# Side-chain swaps in a minibinder for a phage tail assembly protein

The starting design is a three-helix minibinder of 92 residues, modelled against a phage tail assembly protein from Tistrella, or possibly one domain of it.

Target sequence: MTDTVTIHLDTPVTVDGVPTDQIVLTRPRIGQLRGVKLLDVYQMEVGAVAELISRTSTPVLDPAVVDGLDPADFTRLCVGLLGFFGSGSGSSPTSSQPISR

Starting binder: SRRARELERALRTLRRRHEEIERRGLEFTREDSDELRRDAEDFGTAANEVYGRARRGEISEEETERLLFEAKLRYFRKIDRILRRILRRADS

Predicted complex (target, then binder):
């Protein structure tokens, strides 16, 4: 039901000259997941997570900004994203072929 | 480093299992997905407690790295348990 989550940063970041301590993450759509391996997100690989954050955050956090985050705040954002991948999410389609052989 | 190599080894195992699950067309149940989410939340809580102690000066840089490594390795092992369960269920 919930399509967004608000993450409060311990260490505000500057976005377009404005100090910002609240980041809203929006549930990723299939197109925003292209090129992102789900396991890389679960294991909190910085490149994959930063890319997904940049695609889903308001205000937009460029990957370079994400790379500079306080580690605790990066972890909060990761967990926020992973909250969208729970039961009923459908955000990681299982690749399968019908078995007739 | 030794810790980095151990985490990488654990990650390679997770990737191998996840690729096998995808190749066989196996699905995560609702319970599997909920457990993965809870495990991620638990790791986040544990990591942020360590970062908090480090920020307050209660533990050294070396102890911080060790505790974060232990939390992440524990988290990877929980993921592995779920993936193994999925594969075993399919083999029954």
């Amino acid at each position: 039901m919930t399509d967004t989550v608000t993450i409060h940063l311990d260490t505000p970041v500057t976005v377009d000259g404005v100090p910002t301590d609240q980041i809203v993450l929006t549930r990723p759509r299939i197109g925003q997941l292209r090129g992102v391996k789900l396991l890389d997100v679960y294991q909190m690989e910085v490149g994959a997570v930063a890319e997904l954050i940049s695609r889903t955050s308001t205000p937009v956090l460029d990957p370079a900004v994400v790379d500079g985050l306080d580690p605790a705040d990066f972890t909060r954002l990761c967990v926020g994203l992973l909250g969208f991948f729970g039961s009923g999410s459908g955000s990681s389609p299982t690749s399968s072929q019908p078995i007739s052989r | 480093s030794r810790r980095a190599r151990e985490l990488e080894r654990a990650l390679r195992t997770l990737r191998r299992r996840h690729e096998e699950i995808e190749r066989r067309g196996l699905e995560f149940t609702r319970e599997d997905s909920d457990e993965l989410r809870r495990d991620a939340e638990d790791f986040g809580t544990a990591a942020n407690e360590v970062y908090g102690r480090a920020r307050r000066g209660e533990i050294s840089e070396e102890e911080t790295e060790r505790l974060l490594f232990e939390a992440k390795l524990r988290y990877f092992r929980k993921i592995d348990r779920i993936l193994r369960r999925i594969l075993r269920r399919a083999d029954s």

All structures and binding effects described here come from calculation, and none has been measured. Target residues are marked as such, and all others belong to the binder.

Helix 1 rests L11, L14, R15 and H18 against the patch around target L39 and Q43. Helix 2 runs from the target's G86–S87 loop, past target L82 and A72, to salt bridges between R55 and target D10 and D70. From helix 3, K72 and Y75 hydrogen-bond to the target backbone. Each candidate is made from, and compared with, the parent sequence, meaning the best design so far.

## 1. E22→Y and A47→L

What happens with E22→Y in helix 1 and A47→L in helix 2? Predicted binding is weaker, so the parent sequence stays. E22 has no steady contact, A47 only grazes target T75, and the candidate cannot be placed reliably. Leucine may crowd the interface, but the two swaps cannot be judged separately.

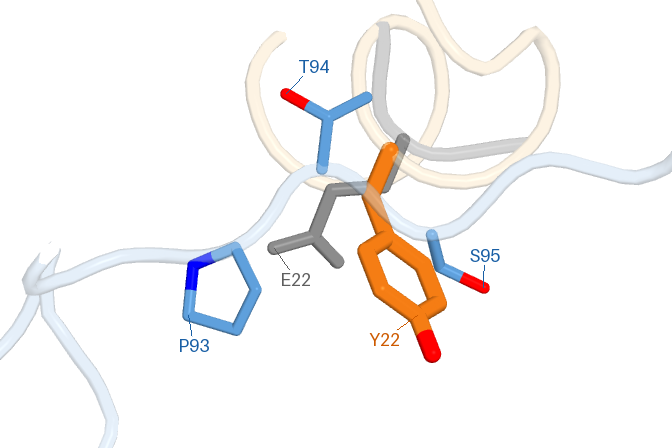
E22→Y is overlaid on the parent's pose, with the old side chain gray, the new one orange and target P93, T94 and S95 blue. Here and below, any dashes link polar atoms that lie close in one sampled model; the text goes by what most predictions agree on, which may be fewer bonds.

## 2. L11→T and L36→K

How do L11→T in helix 1 and L36→K in helix 2 fare? The calculation disfavors the pair. The leucines lie against target Q43 and Y42 respectively, and no dependable arrangement emerges without them. Shortening one and giving the other a charge plausibly costs nonpolar packing.

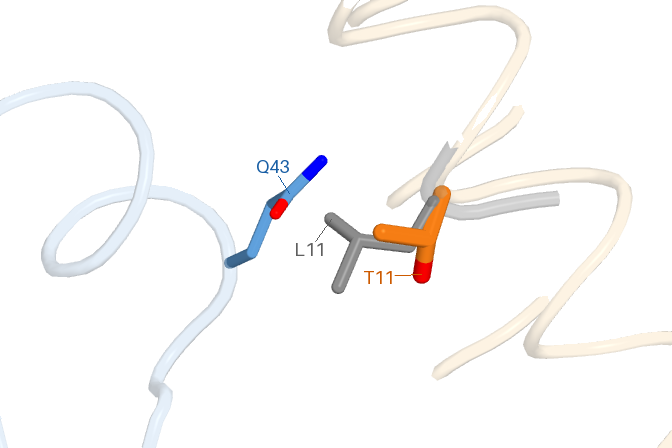
L11→T is shown beside target Q43.

## 3. F43→I

What does F43→I do in helix 2? It reduces predicted binding. F43 meets target M44, and methionine often sits well against an aromatic face. The candidate's placement is uncertain, but isoleucine may lack the reach and flat surface this contact needs.

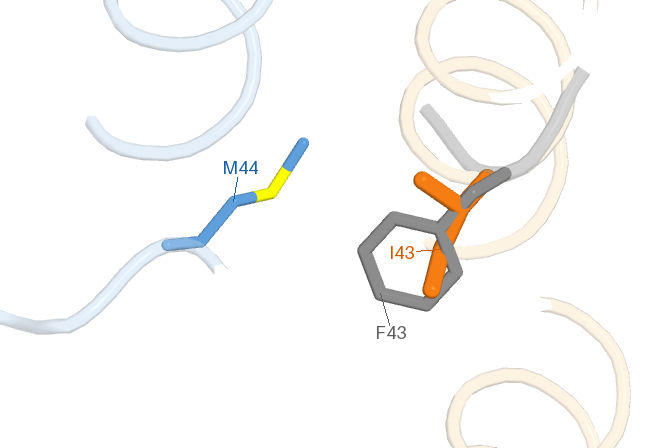
F43→I is superimposed on the parent's pose near target M44.

## 4. F76→S

Does F76→S in helix 3 make a difference? Predicted binding is essentially unchanged, and the parent sequence is kept. Serine gives up the ring's contact with target Q43, and A40 loses target L82. However, I79 now touches target Q43, which may compensate.

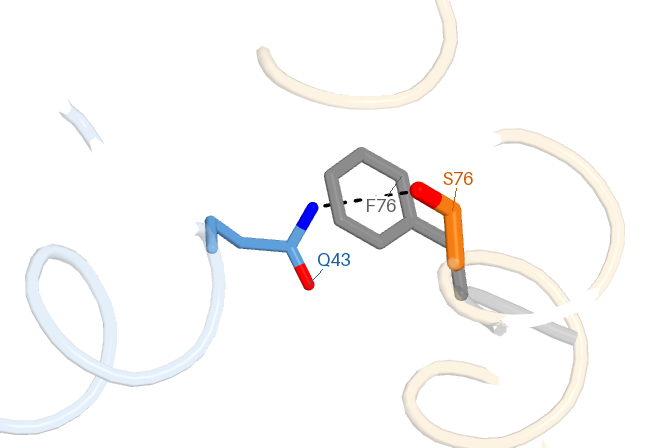
F76→S appears with target Q43.

## 5. E27→D

What follows from E27→D, in the loop after helix 1? The candidate is about level with the parent sequence by the score and is not adopted. Neither acid holds a steady target contact, which may explain the tolerance. A40 again loses target L82 at no evident cost.

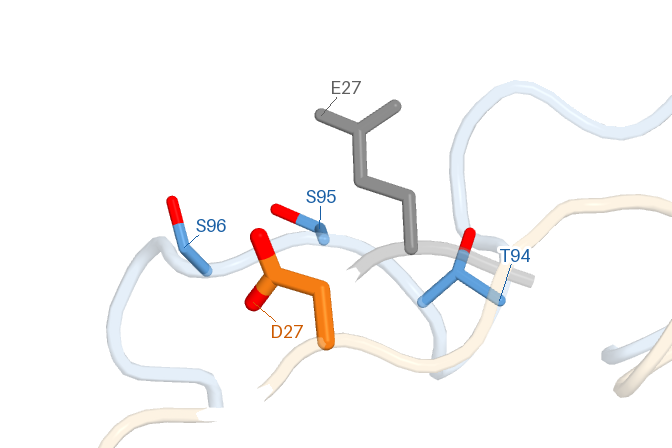
E27→D is drawn with target T94, S95 and S96.

## 6. N48→R and R55→E

How does helix 2 respond to N48→R and R55→E? The candidate is inferior by the score, and its position on the target is unresolved. In the parent, N48 touches target A72 while R55 pairs with target D10 and D70. Glutamate could repel those acids, and the new arginine could repel target R76, so either swap may be responsible.

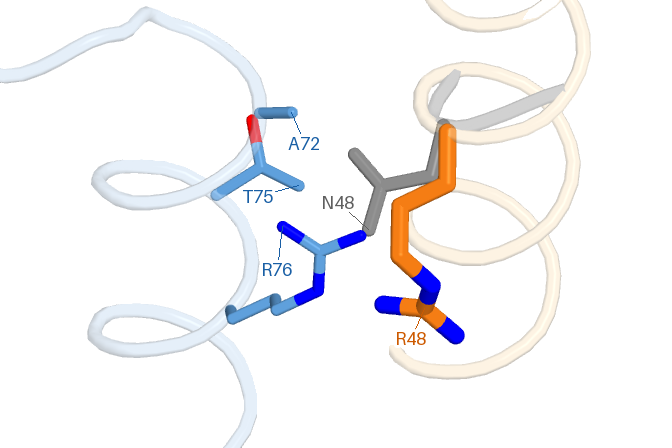
N48→R is laid onto the parent's pose beside target A72, T75 and R76.

## 7. Y51→W and T64→S

What comes of Y51→W in helix 2 with T64→S in helix 3? Predicted binding is reduced. Y51 covers target P71 and A72, whereas T64 has no lasting contact. No trustworthy complex results, perhaps because tryptophan is too bulky here, though an effect of serine on its helix remains possible.

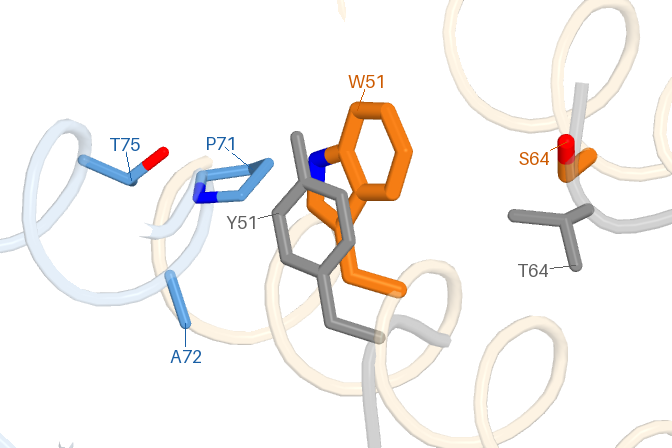
Y51→W and T64→S are shown with target P71, A72 and T75.

## 8. Y75→W

What is the effect of a larger ring in helix 3, Y75→W? This swap is disfavored by the calculation. Y75 both leans on target Y42 and hydrogen-bonds to its backbone. The candidate has no reliable placement, and tryptophan probably cannot position its ring and its donor group as tyrosine does.

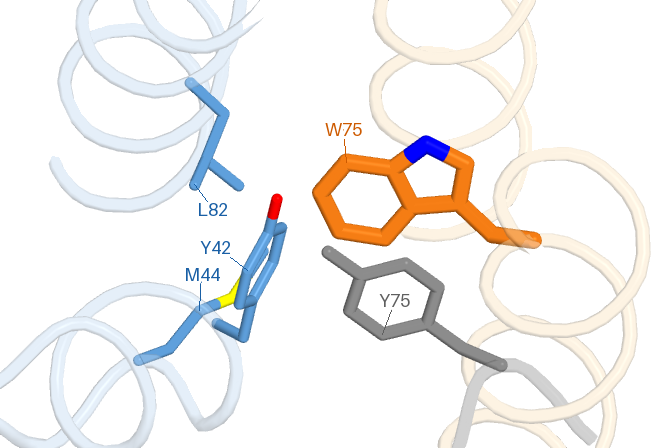
Y75→W appears among target Y42, M44 and L82.

## 9. A40→T

How does A40→T fare in helix 2? Predicted binding is weaker. A40 sits against target L82, and with threonine the binder's position becomes uncertain. Candidates 4 and 5 lose that contact harmlessly, so added bulk or polarity seems the likelier problem.

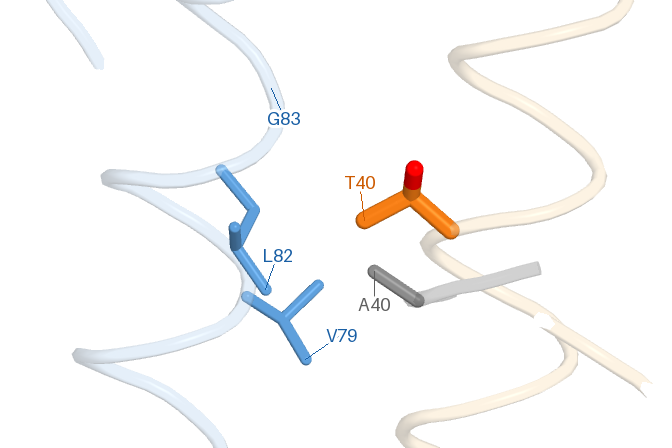
A40→T is drawn with target V79, L82 and G83.

## 10. K72→N

Where does K72→N in helix 3 leave the design? It is inferior by the score. The long lysine reaches the backbone of target Q43 to form a hydrogen bond. Asparagine may be too short to do so, although there is no dependable model of its contacts.

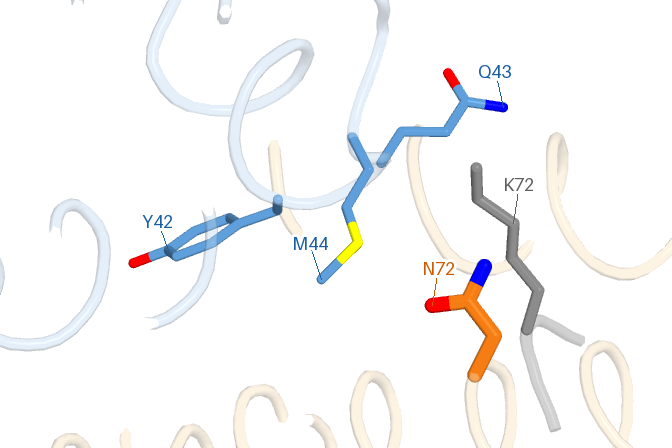
K72→N is shown near target Y42, Q43 and M44.

## 11. Y75→F

What if Y75→F removes just a hydroxyl from helix 3? Predicted binding is reduced, and no convincing complex is found. Phenylalanine keeps a ring that could meet target Y42, but its side chain cannot bond to that residue's backbone. Together with candidate 8, this suggests that the precisely placed hydroxyl matters.

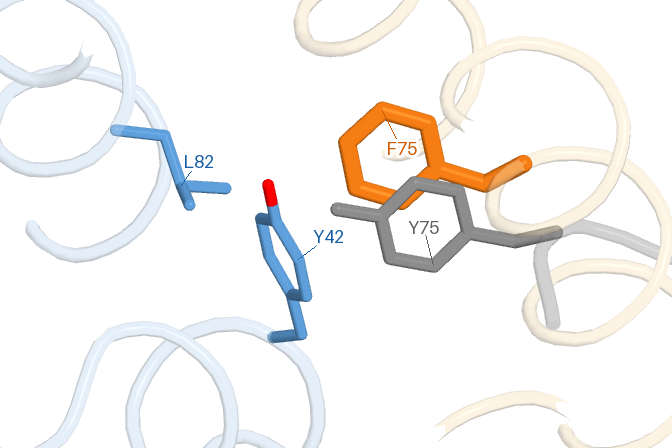
Y75→F appears beside target Y42 and L82.

## 12. E22→D and L26→D

What do E22→D in helix 1 and L26→D in the following loop bring? The calculation disfavors them and cannot settle on a placement. Neither original residue steadily touches the target, so contacts do not explain the result. Aspartate might disturb the binder's own helix or turn.

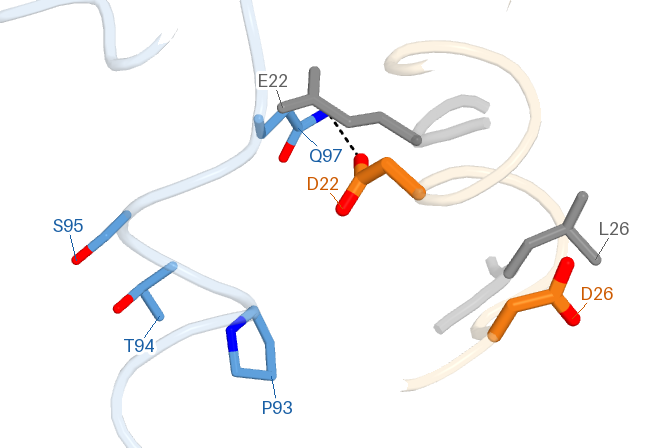
E22→D and L26→D are drawn with target P93, T94, S95 and Q97.

## 13. N48→I

How does N48→I in helix 2 compare? Predicted binding is much stronger, and this candidate becomes the parent sequence. Where asparagine touches target A72, isoleucine nestles against target T75 and R76. Both polar residues offer nonpolar surface, a methyl group on threonine and a carbon stem on arginine, which probably suits a compact hydrophobic partner.

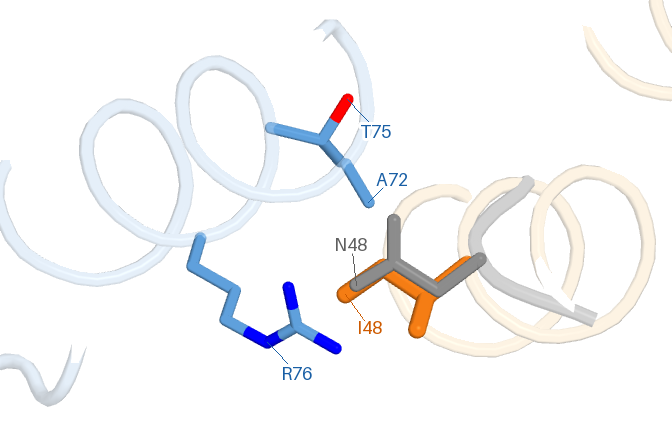
N48→I is shown with target A72, T75 and R76.

## 14. Y51→R

What happens a turn farther along helix 2, with Y51→R? The candidate is far inferior by the score. Arginine keeps tyrosine's contact with target P71 but loses target A72, and distant D34 lets go of target S87. Like candidate 7, this is consistent with a surface that suits a ring of tyrosine's size.

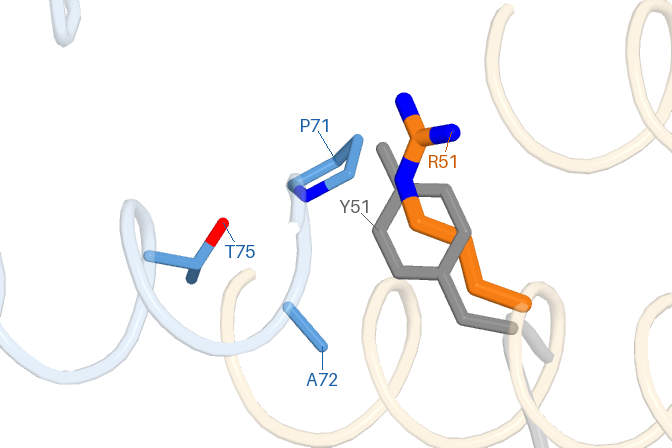
Y51→R appears near target P71, A72 and T75.

## 15. L36→F and R55→M

What results from L36→F and R55→M, both in helix 2? Predicted binding is greatly reduced. F36 still meets target Y42, as leucine does, but methionine forfeits the parent's salt bridge to target D10. D34 also loses its hydrogen bonds to target S87. The missing positive charge is a plausible cause, as in candidate 6, though neither candidate isolates it.

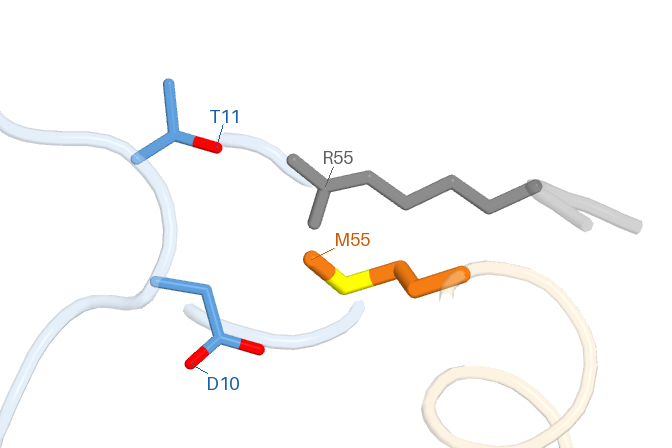
R55→M is drawn with target D10 and T11.

## 16. R30→E and S33→F

How do R30→E and S33→F fare near the start of helix 2? The calculation favors them, and both enter the parent sequence. R30 lies near the like charge of target R101, whereas E30 rests against target S87. S33 only brushes the target, while F33 engages target L38, F85 and G86.

Elsewhere, I48 gains target A72 and D34 loses its packing with target S87. Relief of repulsion and burial of the ring could both contribute, and their shares are unknown.

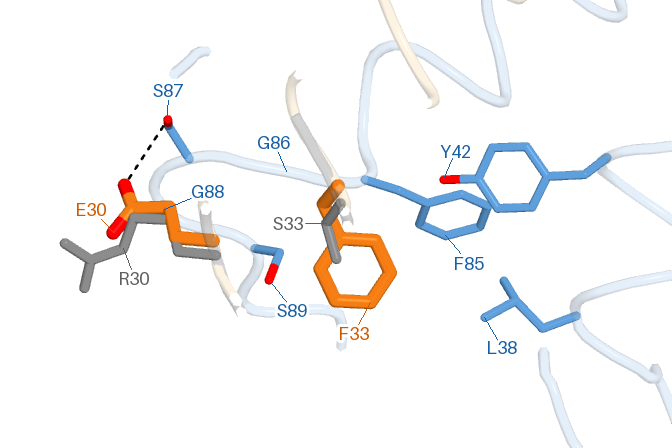
R30→E and S33→F are shown with target L38, Y42 and F85 through S89.

## 17. I48→Y and K72→H

What do I48→Y in helix 2 and K72→H in helix 3 produce? Predicted binding is far weaker, and neither is kept. Position 48 trades target A72, T75 and R76 for target D10, while position 72 loses its faint contact with target Q43.

The binder shifts, so H18 gains target Y42 and Y75 gains target M44, but L14 leaves target L39, and E30 and D34 lose contacts with target S87. Tyrosine may be too large for isoleucine's niche, although histidine could share the blame.

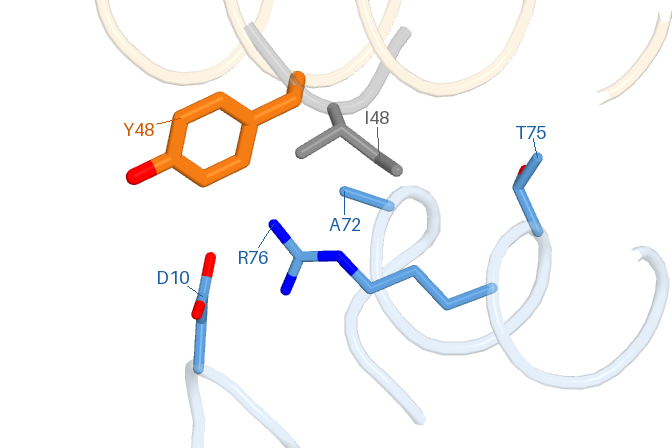
I48→Y appears with target D10, A72, T75 and R76.

## 18. K78→G

What is the effect of K78→G in helix 3? Predicted binding is improved, and the swap is carried forward. Neither residue has a steady target contact, so direct contacts offer no explanation. Elsewhere, F28 and F33 gain target Y42 and Y75 gains target Q43, while F33 leaves target L38 and D34 loses its hydrogen bonds to target S87. Glycine usually destabilizes helices, but here it might let the bundle settle differently.

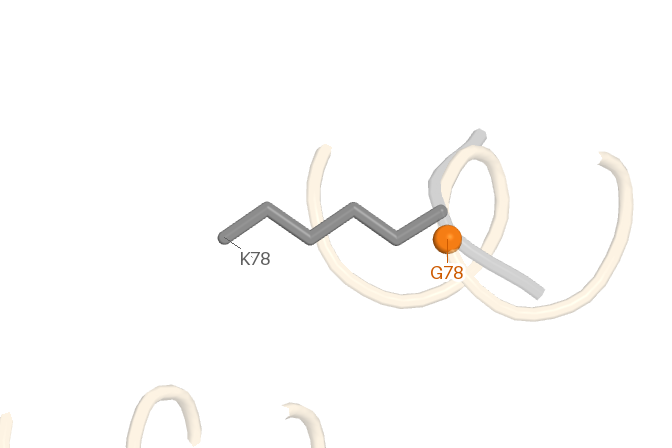
K78→G is shown with no target residue close enough to draw.

## The resulting design

Candidate 18 is the best overall, carrying R30→E, S33→F, N48→I and K78→G. It is far superior to the starting design by the score, and its interface is predicted with confidence.

Final binder: SRRARELERALRTLRRRHEEIERRGLEFTEEDFDELRRDAEDFGTAAIEVYGRARRGEISEEETERLLFEAKLRYFRGIDRILRRILRRADS

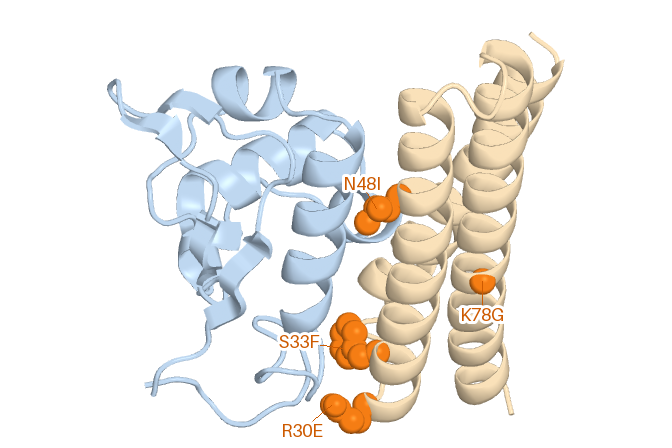
The final complex shows the target in pale blue and the binder in pale orange, with side chains that differ from the start as orange spheres.

## What this target wants from a binder

Along helix 2, the predictions favor closely fitted hydrophobic side chains. The clearest case is compact I48 against target A72, T75 and R76. They also favor phenylalanine at 43 against target M44, tyrosine at 51 over target P71 and A72, and small alanine at 40 beside target L82. E30 and F33 are favored as a pair at the target's F85–S87 loop. A positive residue at 55, facing target D10 or D70, appears useful, though that evidence comes from double swaps.

Around target Y42 and Q43, the predictions favor Y75 with its hydrogen bond to the target backbone, and leucines at 11 and 36, judged together. Lysine is preferred to asparagine at 72 in the starting design, although its hydrogen bond does not persist. The ring at 76 seems dispensable in that same design, and glycine at 78 appears to help indirectly.

The calculations argue against extra bulk or polarity at 40, removing the ring at 43 or 51, and losing the hydroxyl at 75. More tentatively, they discourage large side chains at 48 and giving up the positive charge at 55.